Our target was Doc, a toxin from Streptomyces. The site in question was a mostly helical surface bordered by loops, with small and hydrophobic side chains lying among several charged ones.

Here is the target sequence: MSEPLYVDVSWLLDVQGIALGHDDVSVTDYSSLVAAVARHKTRTPTLAESNPDAAWRAAALLHTIVRLEPLPHRNSLFVAFVTTQYLDQSGEGIDPPYGALSDLIRKARETRLKIYDIADTLRSWRI

And here is the starting design, an 82-residue minibinder: GSTVKEQFEELVDQIDEAFDDVLNGKISVKGITKENMLMLLALLKYEVKEILFEFDDLSDEEREEKLKEAKEKFEDLKKKFN

The two are predicted to dock like this:
Amino acid sequence: MSEPLYVDVSWLLDVQGIALGHDDVSVTDYSSLVAAVARHKTRTPTLAESNPDAAWRAAALLHTIVRLEPLPHRNSLFVAFVTTQYLDQSGEGIDPPYGALSDLIRKARETRLKIYDIADTLRSWRI
Amino acid sequence: GSTVKEQFEELVDQIDEAFDDVLNGKISVKGITKENMLMLLALLKYEVKEILFEFDDLSDEEREEKLKEAKEKFEDLKKKFN
Repeated sequence: MSEPLYVDVSWLLDVQGIALGHDDVSVTDYSSLVAAVARHKTRTPTLAESNPDAAWRAAALLHTIVRLEPLPHRNSLFVAFVTTQYLDQSGEGIDPPYGALSDLIRKARETRLKIYDIADTLRSWRI
Repeated sequence: GSTVKEQFEELVDQIDEAFDDVLNGKISVKGITKENMLMLLALLKYEVKEILFEFDDLSDEEREEKLKEAKEKFEDLKKKFN
């Protein structure tokens, strides 16, 4: 059993710097980052999530950030980096088909795609 | 008066204001840590924004019920403000 990786707002801000550079975008909605951190720590597991894995926690970060849009632009790029960095640092890295991560992020933004569906998709790409 | 949808949007604004006031120390809290209050406000904002995402698919009854519940949650959190 691998140890879960729990991240904080500081970790998300570090990823923002990696993804977007230093002079690009101020976070305009700090509460969105707080919400993403809270949700990835999972406090309400379901029968389908009785033992949440890294993919589920990454999906929680992805969904919350895509829906609350803490960045006024390039939020989808930020989401992609958060997702891949979280999974890489969890030892559960992914190798999605070309454009598939972008498509997943767009679906999470534009449809009622749920964390469970996002997590299953991420698991299907696991190296 | 304002529409139900407008009341949800106003609630998001009120939650954001409360979050900022707690974060910046303009409001202190009792019976809960500052960090936990910030977390609860952020999660309530998320919940309300998700209701707004699905708003057009909800019945008038569901809209009113969800609005009442969200407002009650926010009032319960505000009881912890000094």

Every structure and every shift in binding that follows was predicted, and none was measured.

The binder laid its second helix across the site, running from the target's A38 toward its R112, while the first helix met the target near Y30. Each candidate was made from the running best and compared with it, and all changes were in the binder.

## Candidate 1: F53V

With F53V, in the second helix, predicted affinity fell sharply. The phenylalanine had rested against the target's R67 and T111. Valine reached only R67, and the binder's Y46 also stopped packing against the target's H63. A short, branched side chain was probably unable to span this space, so F53 stayed.

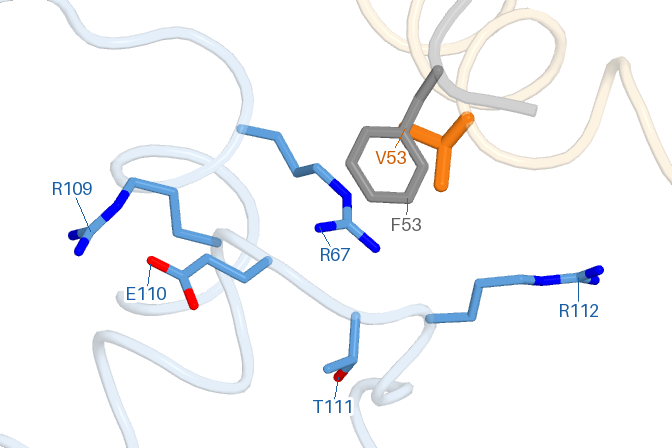
F53V near target R67, R109, E110, T111 and R112, with the old side chain in gray, the new one in orange and target residues in blue. Throughout, dashed lines are the polar contacts of just the one model drawn; the discussion ignores those that don't recur across predictions.

## Candidate 2: E50V

One turn back along the helix, E50V was predicted to be beneficial. Valine gave up the glutamate's salt bridge to the target's R67 but still lay against that residue. Meanwhile, the binder's Y46 and E54 gained packing with target R67 and R112, respectively. The closer fit may have outweighed the lost charge pair, and this became the running best.

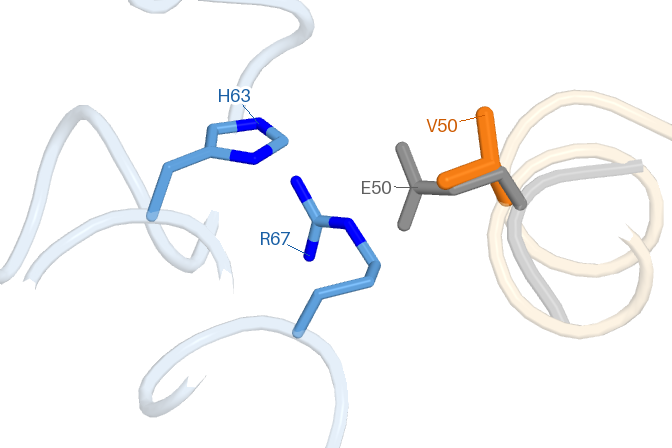
E50V beside target H63 and R67.

## Candidate 3: F53M+E54P

The modelled interaction got much weaker with F53M+E54P. Methionine kept none of the ring's contacts with target R67, T111 and R112. Proline replaced salt bridges to target R112 and K114 with a backbone hydrogen bond to R112, which also switched its pairing from the binder's D57 to D56. Proline tends to distort helices, but either change could have been responsible, and both were dropped.

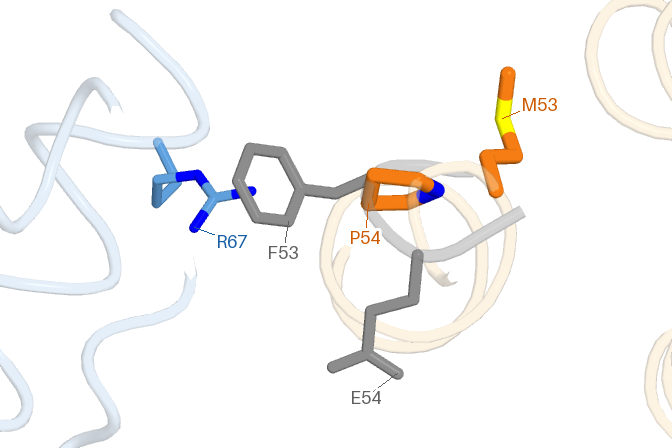
F53M+E54P near target R67, with the old binder laid onto the new pose.

## Candidate 4: Y46Q

Y46Q, midway along the second helix, was predicted to be strongly deleterious and was discarded. The tyrosine had nestled among target R39, H63, T64, R67 and L68, hydrogen-bonding to R39 and H63. With glutamine, the binder could not be placed reliably, suggesting that a flexible polar group was no substitute for this broad ring.

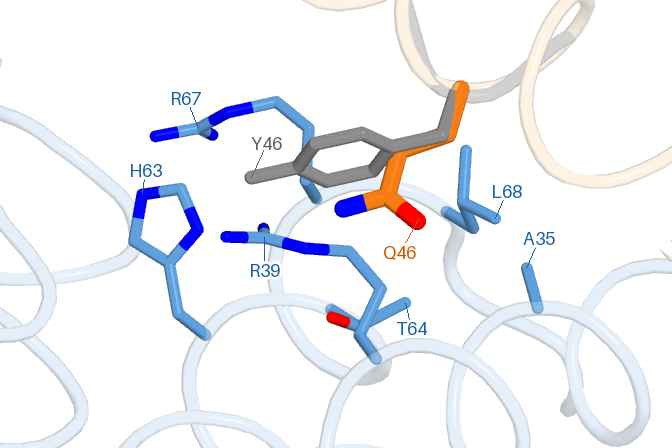
Y46Q laid onto the earlier design's pose, among target R39, H63, T64, R67 and L68.

## Candidate 5: F53H+K79A

Predicted affinity rose with F53H+K79A. Histidine kept a ring against the target's R67 and exchanged packing against T111 and R112 for a hydrogen bond to the T111 backbone. Binder position 79, in the third helix, had no lasting target contact before or after, while the binder's D57 gained packing against R112. Histidine seemed the likelier cause, though it was never tried alone. Both changes joined E50V in the running best.

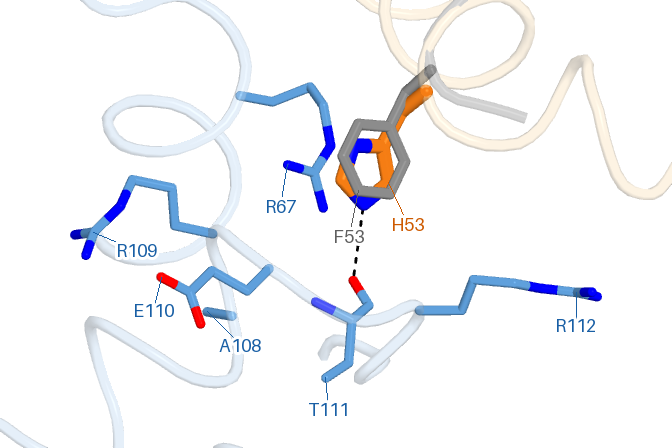
F53H with target R67 and the stretch from A108 to R112.

## Candidate 6: D16A

In the first helix, D16A brought a large fall in predicted affinity. The aspartate had sat close to the target's D29, and alanine made no persistent contact. You might expect removing a like charge to help, so the contacts did not explain this result. D16 stayed.

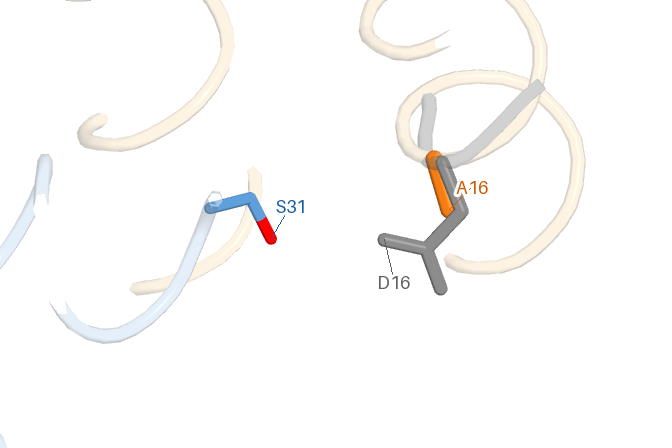
D16A near target S31.

## Candidate 7: K45T

Back in the second helix, K45T greatly weakened the modelled interaction. Lysine had formed a salt bridge with the target's D29 and a hydrogen bond to its S31. Threonine made neither, presumably being too short and lacking the charge, and the lysine was retained.

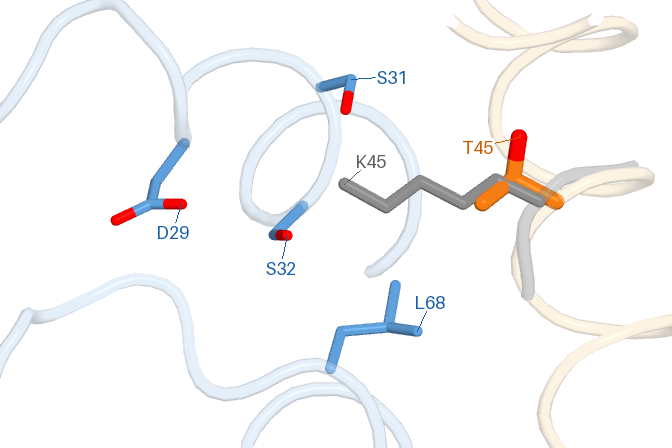
K45T with target D29, S31, S32 and L68.

## Candidate 8: A42F

A42F was predicted to be highly deleterious and was set aside. This second-helix alanine had fitted against the target's V34 and A35. With phenylalanine, the binder adopted a different pose, and the ring met target L77, A80, F81 and T84. The original arrangement apparently left no room for that bulk.

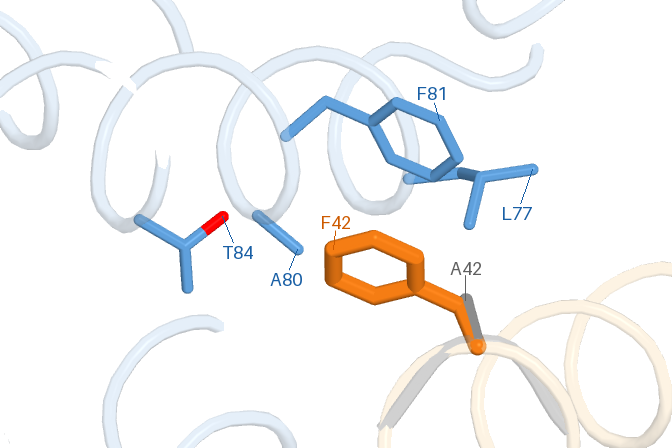
A42F near target L77, A80, F81 and T84, with the old binder laid onto the new pose.

## Candidate 9: F19I+Y46W

Predicted affinity fell steeply with F19I+Y46W. In the first helix, F19 had covered target Y30, S31 and V34, while Y46 had occupied the pocket around target H63. Altering both rings left no trustworthy pose, so we could not tell from this pair how much each mattered. Neither was kept.

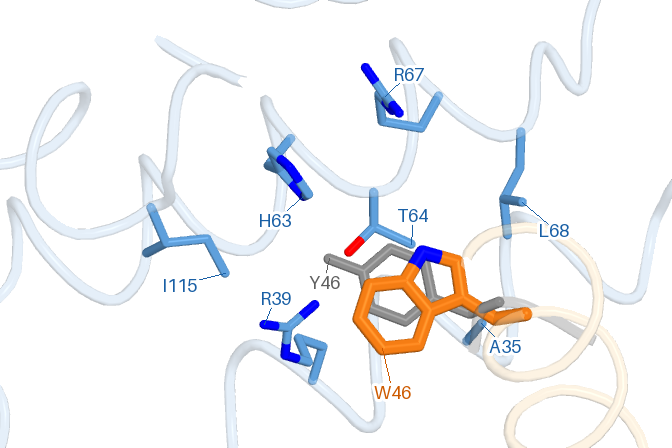
Y46W, from the paired change, with target R39, H63, T64, R67 and L68.

## Candidate 10: K45E

The charge reversal K45E made the modelled interaction far weaker. The binder's position became uncertain, but in the earlier pose glutamate would have faced the target's negative D29, the lysine's former partner. Together with K45T, this pointed to a need for a long, positive side chain, and K45 remained.

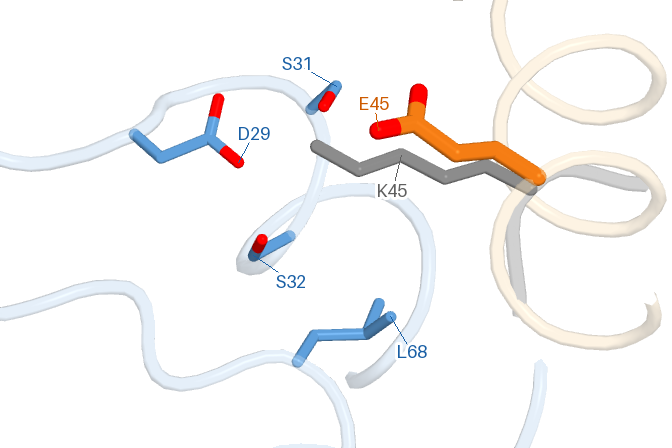
K45E laid onto the earlier design's pose, near target D29, S31, S32 and L68.

## Candidate 11: Y46W

On its own, Y46W lowered predicted affinity greatly and was rejected. Tryptophan touched the same target residues as tyrosine but lacked the hydrogen bond to H63. The binder's L43 and D57 also lost packing against target R39 and R112, respectively. The pocket seemed to suit tyrosine's particular size and hydroxyl group.

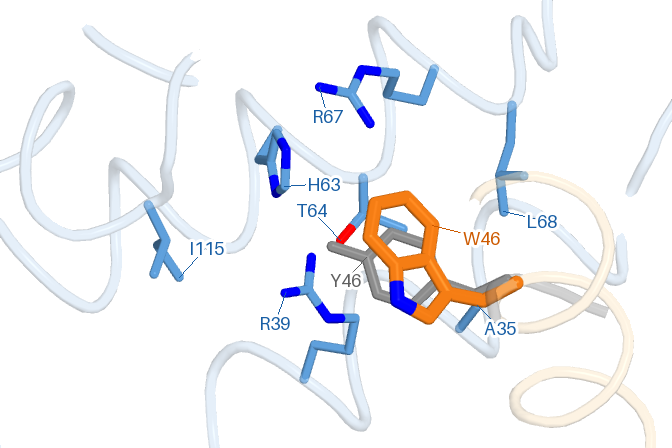
Y46W among target A35, R39, H63, T64, R67, L68 and I115.

## Candidate 12: L38M

L38M, in the second helix, was predicted to be about neutral. Leucine had only grazed the target's V34, and methionine brushed Y30 and V34 just as lightly. Swapping similar hydrophobic residues at the rim probably mattered little, and the running best stood.

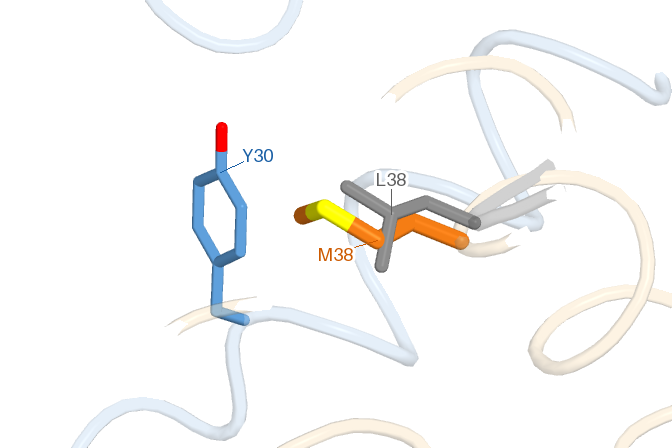
L38M near target Y30.

## Candidate 13: M39E

Next door, M39E made the modelled interaction stronger. Methionine and glutamate both leaned on the target's A38, so the contacts offered no clear explanation. A negative charge might have suited this arginine-rich site, although no new salt bridge appeared. The change was carried into the running best.

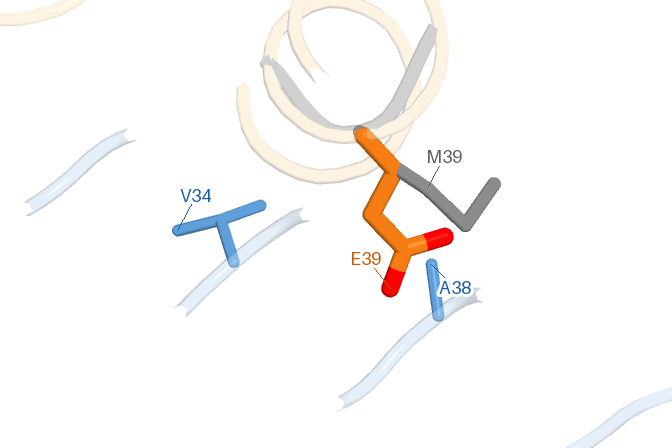
M39E beside target V34 and A38.

## Candidate 14: L23M+K49I

L23M+K49I, with one change in each contacting helix, was predicted to be severely deleterious. Binder position 23 still touched the target's Y30, and position 49 its L68. The binder's H53 gained a hydrogen bond to target R67, while K45 lost contact with L68. These modest shifts hardly accounted for so large an effect, and neither change could be singled out. Both were left behind.

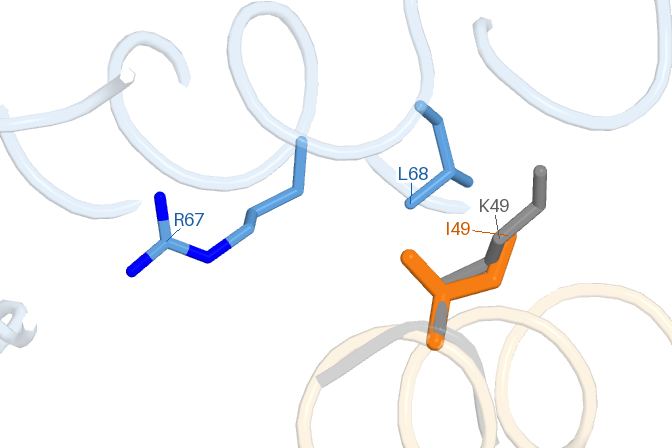
K49I beside target R67 and L68.

## Candidate 15: T3N+K5E

Predicted affinity was essentially unchanged by T3N+K5E. These positions, in the opening loop and the first helix, had no regular contact with the target in either form, which was probably why. The running best stayed as it was.

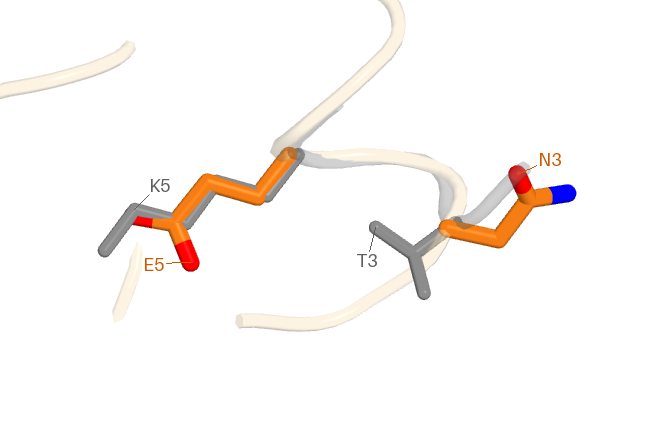
T3N+K5E, with no target residue close enough to be drawn.

## Candidate 16: L43E

With L43E, in the second helix, the modelled interaction weakened dramatically. Leucine had lain against the target's A38 and R39, whereas glutamate kept only A38 and formed no salt bridge. Arginine has a hydrocarbon stem as well as a charged tip, and nonpolar contact may have been what counted here. L43 was kept.

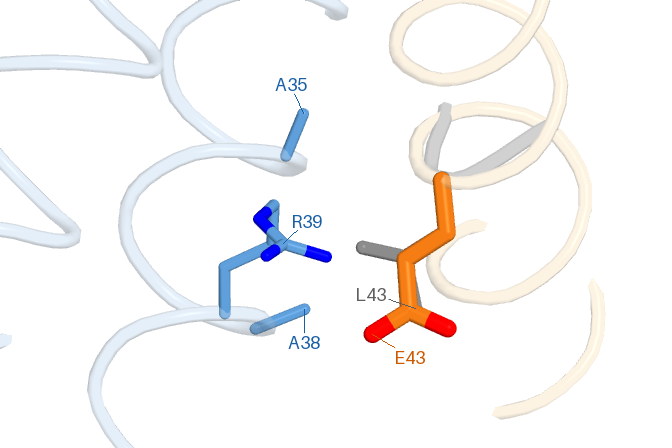
L43E with target A35, A38 and R39.

## Candidate 17: Y46W

Y46W came up again, now alongside M39E, and predicted affinity fell a long way. Tryptophan kept tyrosine's neighbors but again missed the hydrogen bond to the target's H63, and this time the binder's K45 lost contact with target L68. The repeat strengthened the inference that the hydrogen bond mattered, and tyrosine stayed.

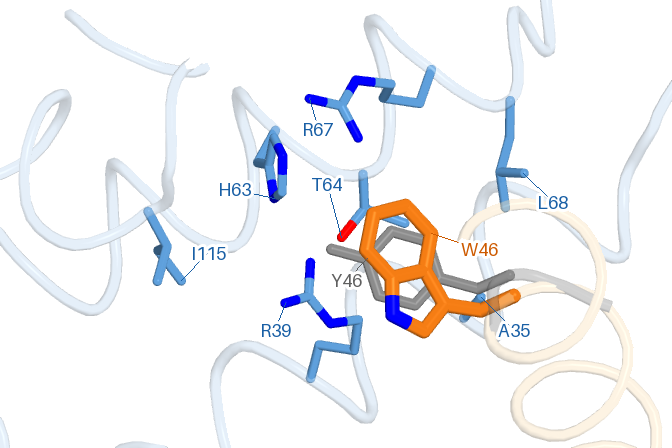
Y46W surrounded by target A35, R39, H63, T64, R67, L68 and I115.

## What the predictions favored

The best design overall was candidate 13, carrying M39E+E50V+F53H+K79A, with a predicted affinity far above that of the start.

Here is its sequence: GSTVKEQFEELVDQIDEAFDDVLNGKISVKGITKENMLELLALLKYEVKVILHEFDDLSDEEREEKLKEAKEKFEDLKAKFN

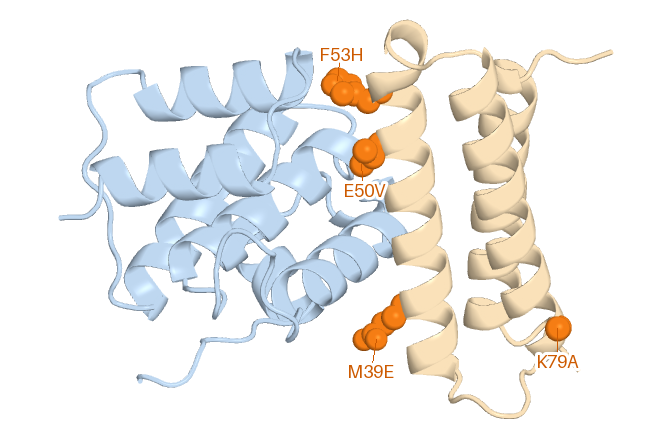
The whole final complex, with the target in pale blue, the binder in pale orange and side chains that differ from the start as orange spheres.

So what did this target want from a binder? The predictions favored a helix centered on Y46, with its ring among target R39, H63, T64, R67 and L68 and a hydrogen bond to H63. Around it, they favored a small A42 against target V34 and A35, a nonpolar L43 against A38 and R39, and a long, positive K45 reaching D29 and S31.

Farther along, they preferred valine to glutamate at binder position 50, and apparently a ring at 53 that reached both R67 and T111 on the target. Glutamate was preferred to methionine at 39. The best design also kept acidic E54 and D57 by the target's R112, and hydrophobic F19 and L23 over its Y30, though none of these four was tested alone.

The predictions argued against bulk at binder position 42, a negative charge at 43 or 45, a short side chain at 45 or 53, and glutamine or tryptophan at 46. They also disfavored D16A and the pairs F53M+E54P and L23M+K49I. Charge matching alone was a poor guide: across from the target's R39 and R67, at binder positions 43 and 50, the predictions favored nonpolar side chains over acidic ones.